# Editing a minibinder against a Cryptococcus gattii GAF domain-containing protein

The target is a GAF domain-containing protein from the Cryptococcus gattii species complex.

Target sequence: MGVANYSTVEPTSRLQSAPEFEIIKVLANKEFGPCNVTVLAWLPSRSVLKRIYTMHPDIFPIGAEHSLPDDHPLKREVVIGQKPLMSRNAEEVKAMFTAYEKSFQVGNTSVFNIPVIDNNGNTLGSFNLGTTAGRWNEATLQSMLRLASQEGVKAFVEWKARLGDTWEGTSTA

Starting binder: MKLSEEEKELLREFLSPDDFDEALEAYENAGGRALSFASFKERFGGDEELAKAYFIRHVLRLRRQ

Backbone model:
Amino acid sequence: MGVANYSTVEPTSRLQSAPEFEIIKVLANKEFGPCNVTVLAWLPSRSVLKRIYTMHPDIFPIGAEHSLPDDHPLKREVVIGQKPLMSRNAEEVKAMFTAYEKSFQVGNTSVFNIPVIDNNGNTLGSFNLGTTAGRWNEATLQSMLRLASQEGVKAFVEWKARLGDTWEGTSTA
Amino acid sequence: MKLSEEEKELLREFLSPDDFDEALEAYENAGGRALSFASFKERFGGDEELAKAYFIRHVLRLRRQ
Repeated sequence: MGVANYSTVEPTSRLQSAPEFEIIKVLANKEFGPCNVTVLAWLPSRSVLKRIYTMHPDIFPIGAEHSLPDDHPLKREVVIGQKPLMSRNAEEVKAMFTAYEKSFQVGNTSVFNIPVIDNNGNTLGSFNLGTTAGRWNEATLQSMLRLASQEGVKAFVEWKARLGDTWEGTSTA
Repeated sequence: MKLSEEEKELLREFLSPDDFDEALEAYENAGGRALSFASFKERFGGDEELAKAYFIRHVLRLRRQ
């Protein structure tokens, strides 16, 4: 099972509930090479990560919420620890993610989860960036962190502002 | 200022019908605050992917004002 070229073909749908992150997709693909971009919003009132942007909604549904235990690596390392979580090859992806087959379906044999942290130290969410193993190095990681801290924060601010007080989405928008 | 047909097609590609209707209204009510897609293309040296992404953000921001 391999869908090696999803990141180099058009997404299955361009329609987005969070179009503010189109800038992130374009910049990431220009700077880091062809890659899949997924945005997870951290919803602190309900302690969930919510997928608000994806290039492959047929496989990774927009709006899916994940209530993770505190010891789950995405919650512990990325949300709480505010550190990147890097799965550099297929073995590391498989070991890290229960749904690793979906990552392989879109060609992600390497997946970096990059925290997006505002100027007050609050975790806004994470960028899940995926491509084939062997493409990314430490310099790439540093550029991802810079993207997240600059344009990434702006995108979250704009997204929250557009949604207003209901941005956590506890009911109809 | 009015959205061109090209700009409308671009926005329809990325926005739901309800979001498109709100964006259209906001853009046409924005007066001198509204920037064209062509101006973003010029800003980014003809890079259409960047121009599209920044134009979309611009139009969405007009709804907030």

Every structure and outcome here comes from computational prediction, not from measurement.

## F14D, L50A and A53K

These edits are predicted to weaken binding greatly, so the starting design remains the running best. In it, binder Phe14 rests against target Arg14 and Glu22, Leu50 against Val26, Leu27 and Lys30, and Ala53 against Glu22 and Ile23. The variant cannot be placed reliably, perhaps because it gives up so much nonpolar surface.

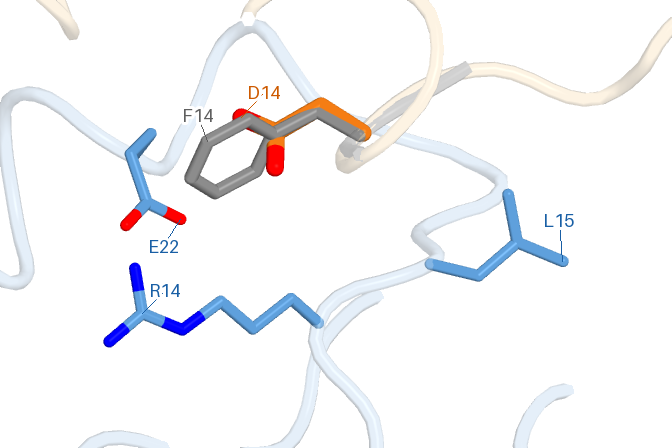
F14D overlaid on the earlier pose near target Arg14, Leu15 and Glu22, with the old side chain gray, the new orange and target residues blue. In every panel, a dashed line is a polar contact in that particular model; the text follows the consensus of the predictions, so the two can differ.

## F14I, R57A and R64K

Predicted affinity decreases sharply. Binder Ile14 touches target Pro19 and Glu22 but no longer Arg14. Binder positions 57 and 64 lose their salt bridges to target Glu151 and Glu158, respectively, and new bridges elsewhere apparently cannot compensate.

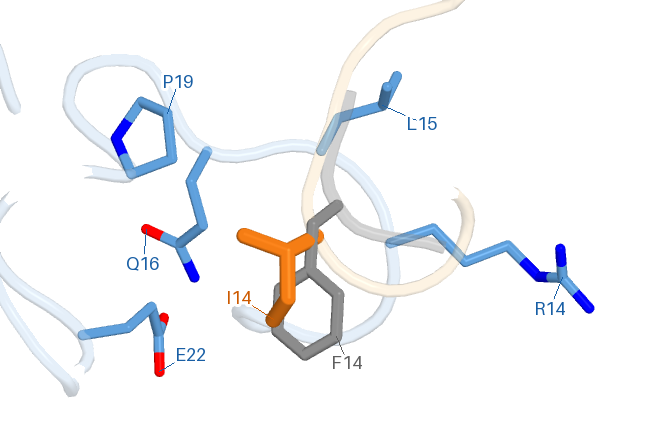
F14I among target Arg14, Gln16, Pro19 and Glu22.

## R57K and R63Y

The modelled interaction gets much weaker. Binder Arg57 originally pairs with target Glu151, while Arg63 lies against target Arg162. Lysine keeps the charge but may lack arginine's reach, although there is no dependable model of the variant to confirm this.

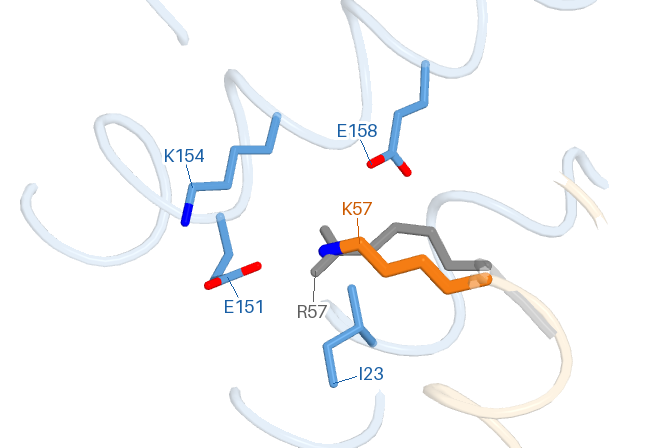
R57K near target Ile23, Glu151, Lys154 and Glu158.

## F14H, L50Y and R64K

This variant is predicted to destabilize the complex. Binder His14 loses target Arg14, Tyr50 loses target Leu27, and Lys64 holds no lasting contact where arginine bridged to target Glu158. The more polar side chains at 14 and 50 may pack less well.

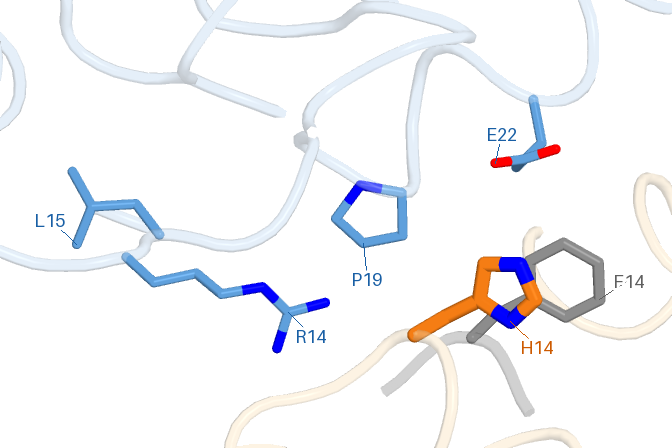
F14H beside target Arg14, Leu15, Pro19 and Glu22.

## R43K and R64N

Predicted affinity increases, and this variant becomes the running best. Binder Asn64 trades a salt bridge for hydrogen bonds to both the side chain and backbone of target Glu158, and nestles against Ala161 and Arg162. A short amide may suit this end of the binder's fourth helix. Binder Ser16 and Arg63 also gain hydrogen bonds, to target Gln16 and Arg162. Binder position 43 stays off the interface, but its contribution cannot be separated.

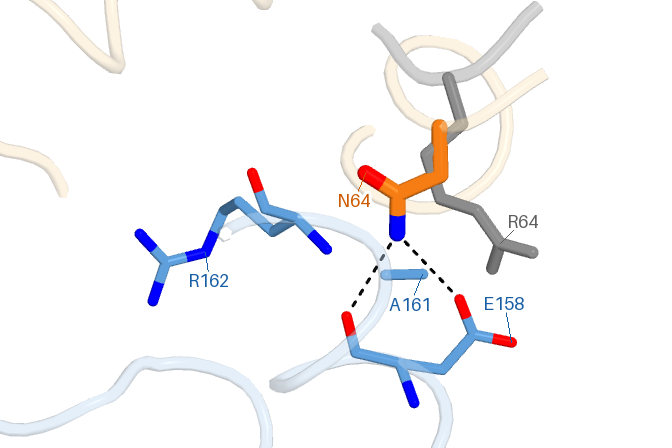
R64N beside target Glu158, Ala161 and Arg162.

## R33K and N64R

Against the new running best, predicted affinity is lower. Binder Arg64 recovers its salt bridge to target Glu158 but forfeits asparagine's hydrogen bonds, suggesting that those matter more here. Binder loop position 33 has no stable target contact before or after.

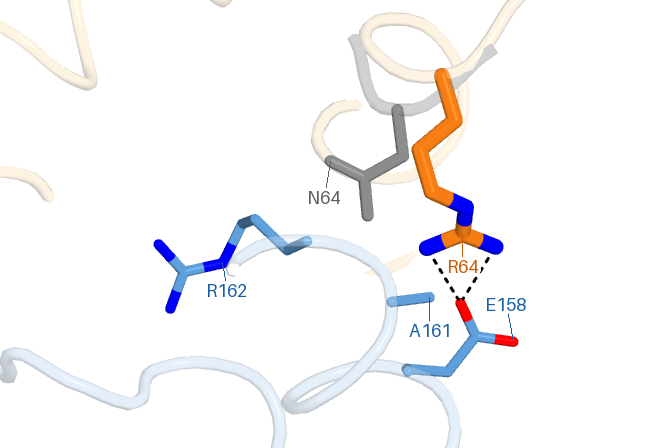
N64R near target Glu158, Ala161 and Arg162, with the old binder overlaid on the new pose.

## E13D and R61K

Together these edits are predicted to weaken binding substantially. Binder Lys61 still touches target Glu158 but lacks arginine's salt bridge, so positive charge alone seems insufficient. Shortening binder Glu13 removes only a glancing contact with target Gln16.

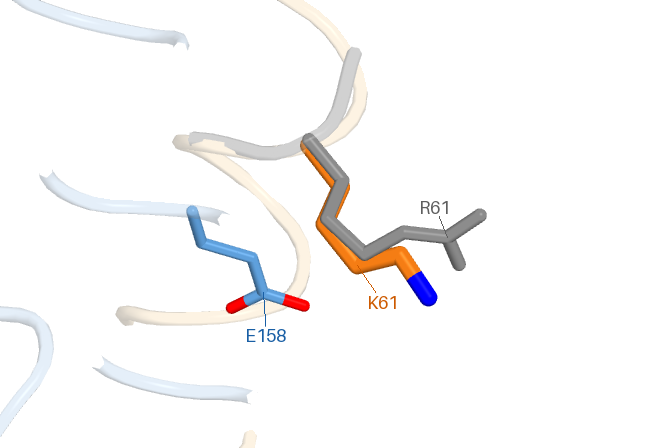
R61K beside target Glu158.

## S16M and R57M

The modelled interaction gets weaker. Binder Met16 leans on target Gln16 without serine's backbone hydrogen bond. Binder Met57 reaches target Glu20, Ala155 and Glu158 but, being uncharged, cannot form the salt bridge to Glu151. Packing appears a poor substitute for these polar links.

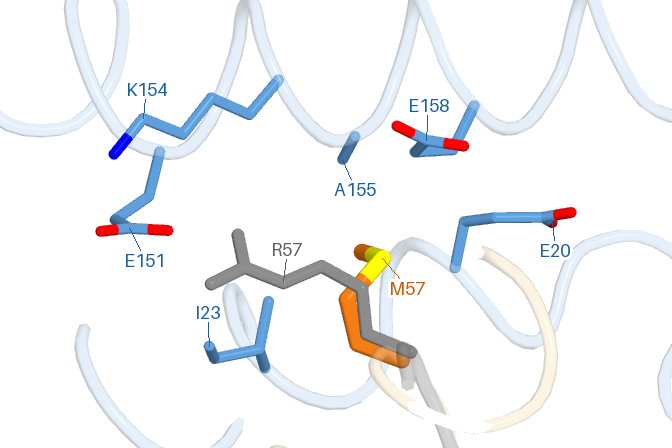
R57M among target Glu20, Ile23, Glu151, Ala155 and Glu158.

## G32S, R33G and N64R

Predicted affinity decreases. Binder positions 32 and 33 remain outside the interface, while Arg64 again replaces hydrogen bonds to target Glu158 with a salt bridge. This supports asparagine at 64, although both reversions also alter binder Arg33.

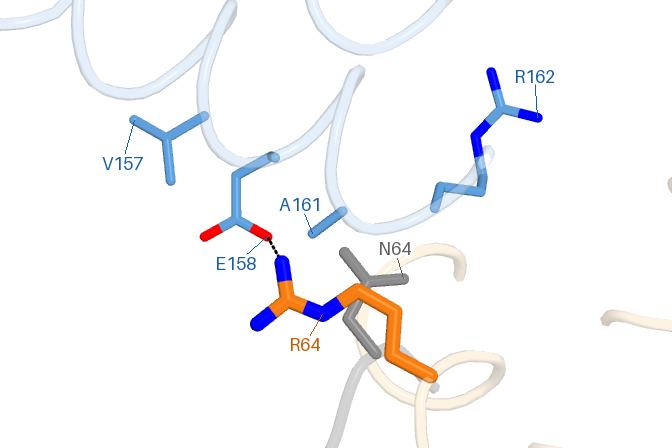
N64R beside target Val157, Glu158, Ala161 and Arg162.

## A53E, R61Q and R63W

This combination is predicted to destabilize the complex severely, and no trustworthy bound arrangement emerges. Binder Ala53 sits against target Glu22 and Ile23, where glutamate could bring crowding and repulsion. Binder Gln61 lacks the charge that paired with target Glu158, and Trp63 replaces an arginine hydrogen-bonded to the backbone of target Arg162.

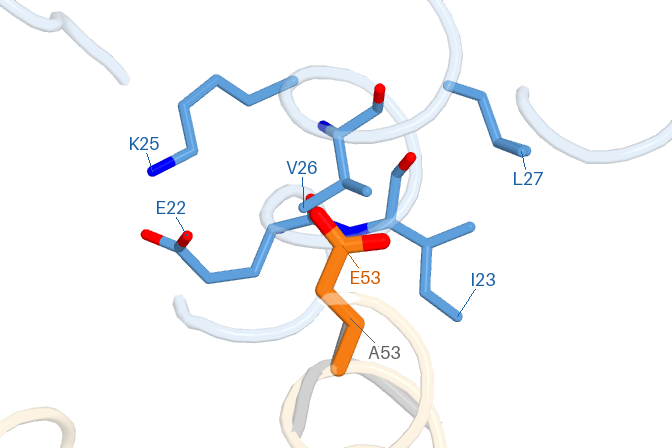
A53E overlaid on the earlier pose near target Glu22, Ile23 and Val26.

## S16D, Y54L and I56L

These edits are predicted to strengthen binding, and all three join the running best. Where isoleucine only grazed target Pro19, binder Leu56 fits against both Pro19 and Glu22. Binder Leu54 keeps target Ile23 while giving up tyrosine's hydrogen bond to Glu151, and binder Ala53 gains target Val26. Better packing along the fourth helix plausibly outweighs the losses, which include the hydrogen bond from binder position 16 to target Gln16.

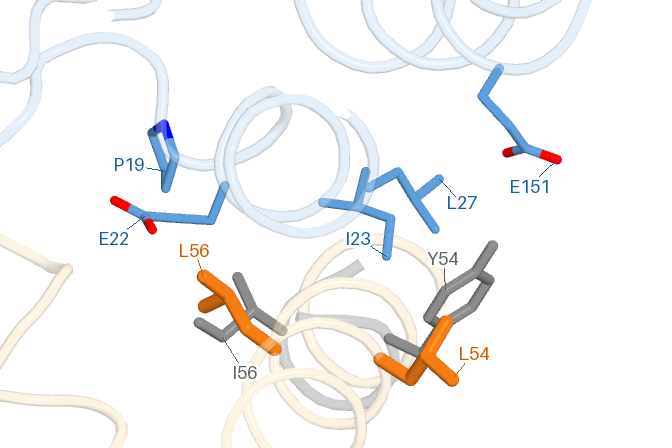
Y54L and I56L near target Pro19, Glu22, Ile23, Leu27 and Glu151.

## E49K, L54I and L56M

Predicted affinity is far lower. Binder Met56 retains target Pro19 but loses Glu22, hinting that leucine's shape fits better. Binder Ile54 still meets target Ile23, and position 49 still only brushes target Val26. These modest changes do not explain so large a drop.

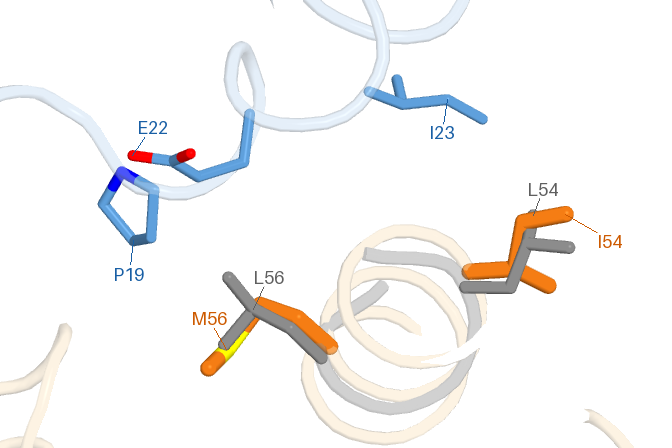
L56M and L54I beside target Pro19, Glu22 and Ile23.

## L35M and F44H

The modelled interaction gets stronger, and both edits are carried forward. Neither binder position steadily touches the target, before or after. Binder Asp16 gains a backbone hydrogen bond to target Gln16, but the contacts offer no direct explanation.

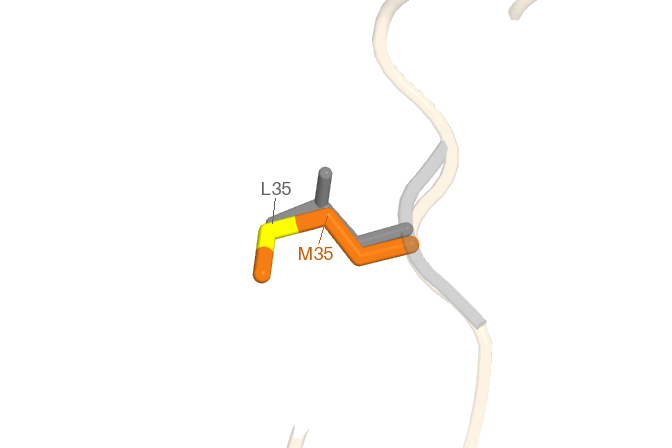
L35M, with no target residue close enough to draw.

## R57Y and R61N

This pair is predicted to weaken binding greatly. Binder Tyr57 hydrogen-bonds to the backbone of target Lys154, and Asn61 to target Glu158, but the salt bridges to Glu151 and Glu158 disappear. Neutral donors seem inadequate at these two positions.

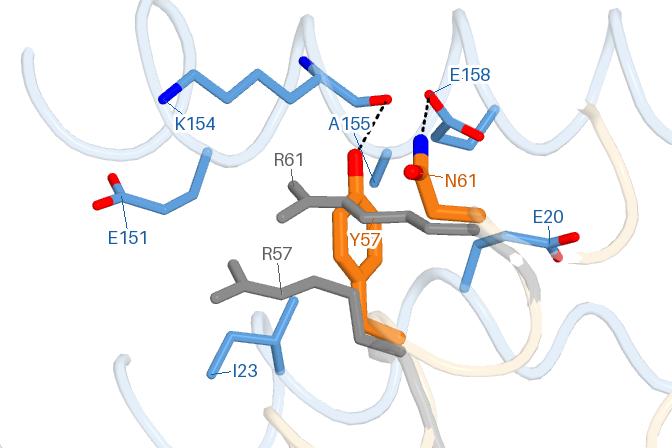
R57Y and R61N near target Glu151, Lys154, Ala155 and Glu158.

## R12Q and R57V

Predicted affinity decreases steeply. Binder Val57 touches target Ile23 but cannot pair with Glu151. Since binder position 12 makes no lasting contact in either form, the missing salt bridge is the likelier cause.

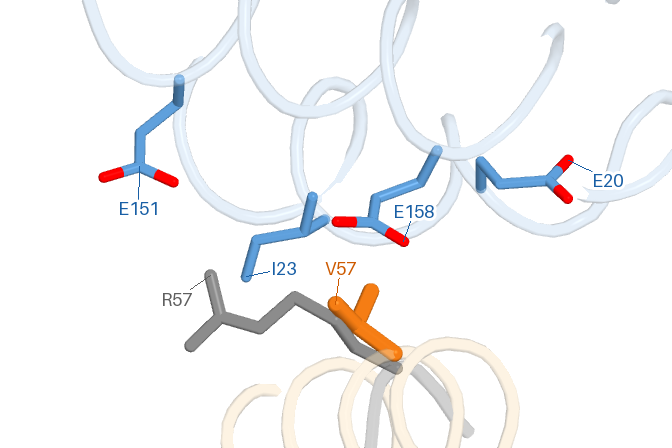
R57V among target Glu20, Ile23, Glu151 and Glu158.

## F14D and L56R

The modelled interaction gets much weaker. Binder Asp14 puts a negative charge beside target Glu22, where phenylalanine offered a neutral ring. Binder Arg56 loses target Pro19 and only skims Glu22. Repulsion and lost packing probably both contribute.

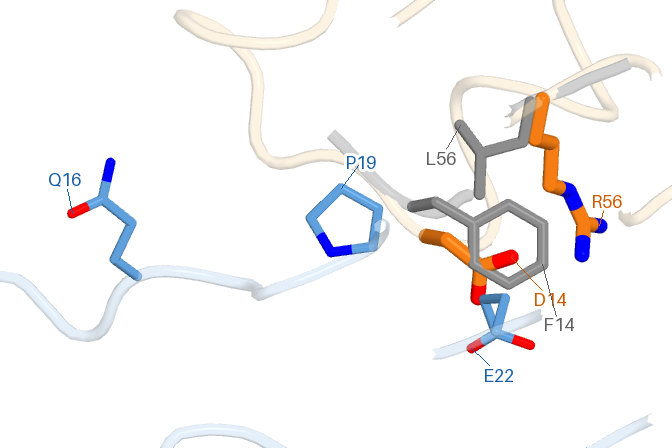
F14D and L56R beside target Gln16, Pro19 and Glu22.

## The final design and what the target wants

The overall best carries S16D, L35M, R43K, F44H, Y54L, I56L and R64N, and its predicted affinity is far higher than the starting design's.

Final binder: MKLSEEEKELLREFLDPDDFDEALEAYENAGGRAMSFASFKEKHGGDEELAKALFLRHVLRLRNQ

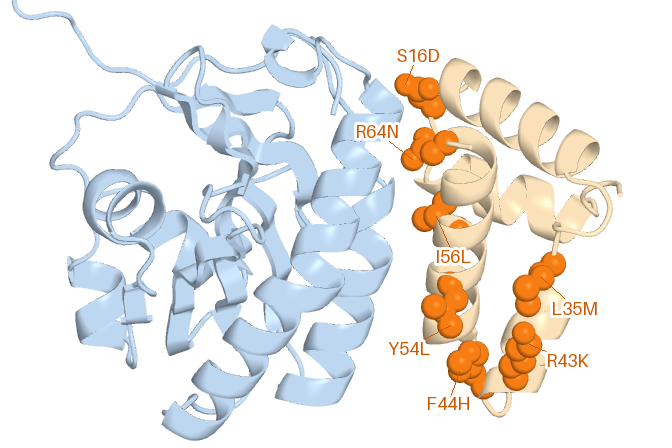
The final complex, with the target pale blue, the binder pale orange and side chains that differ from the start as orange spheres.

The binder's fourth helix carries most of this confidently modelled interface. Because every variant combines edits, preferences at single positions are inferences.

Against target Pro19, Glu22, Ile23 and Val26, the predictions favor a nonpolar binder surface: phenylalanine at 14, a small alanine at 53, and leucines at 50, 54 and 56, alongside the unedited Leu15 and Leu60. Opposite target Glu151 and Glu158, they favor arginines at binder positions 57 and 61 for salt bridges, followed by a short, hydrogen-bonding asparagine at 64. Binder Asp19 and Asp47, also unedited, add salt bridges to target Arg162 and Lys30.

The predictions argue against placing charges at binder positions 14, 53 or 56, restoring arginine at 64, or replacing Arg57 or Arg61, even with lysine.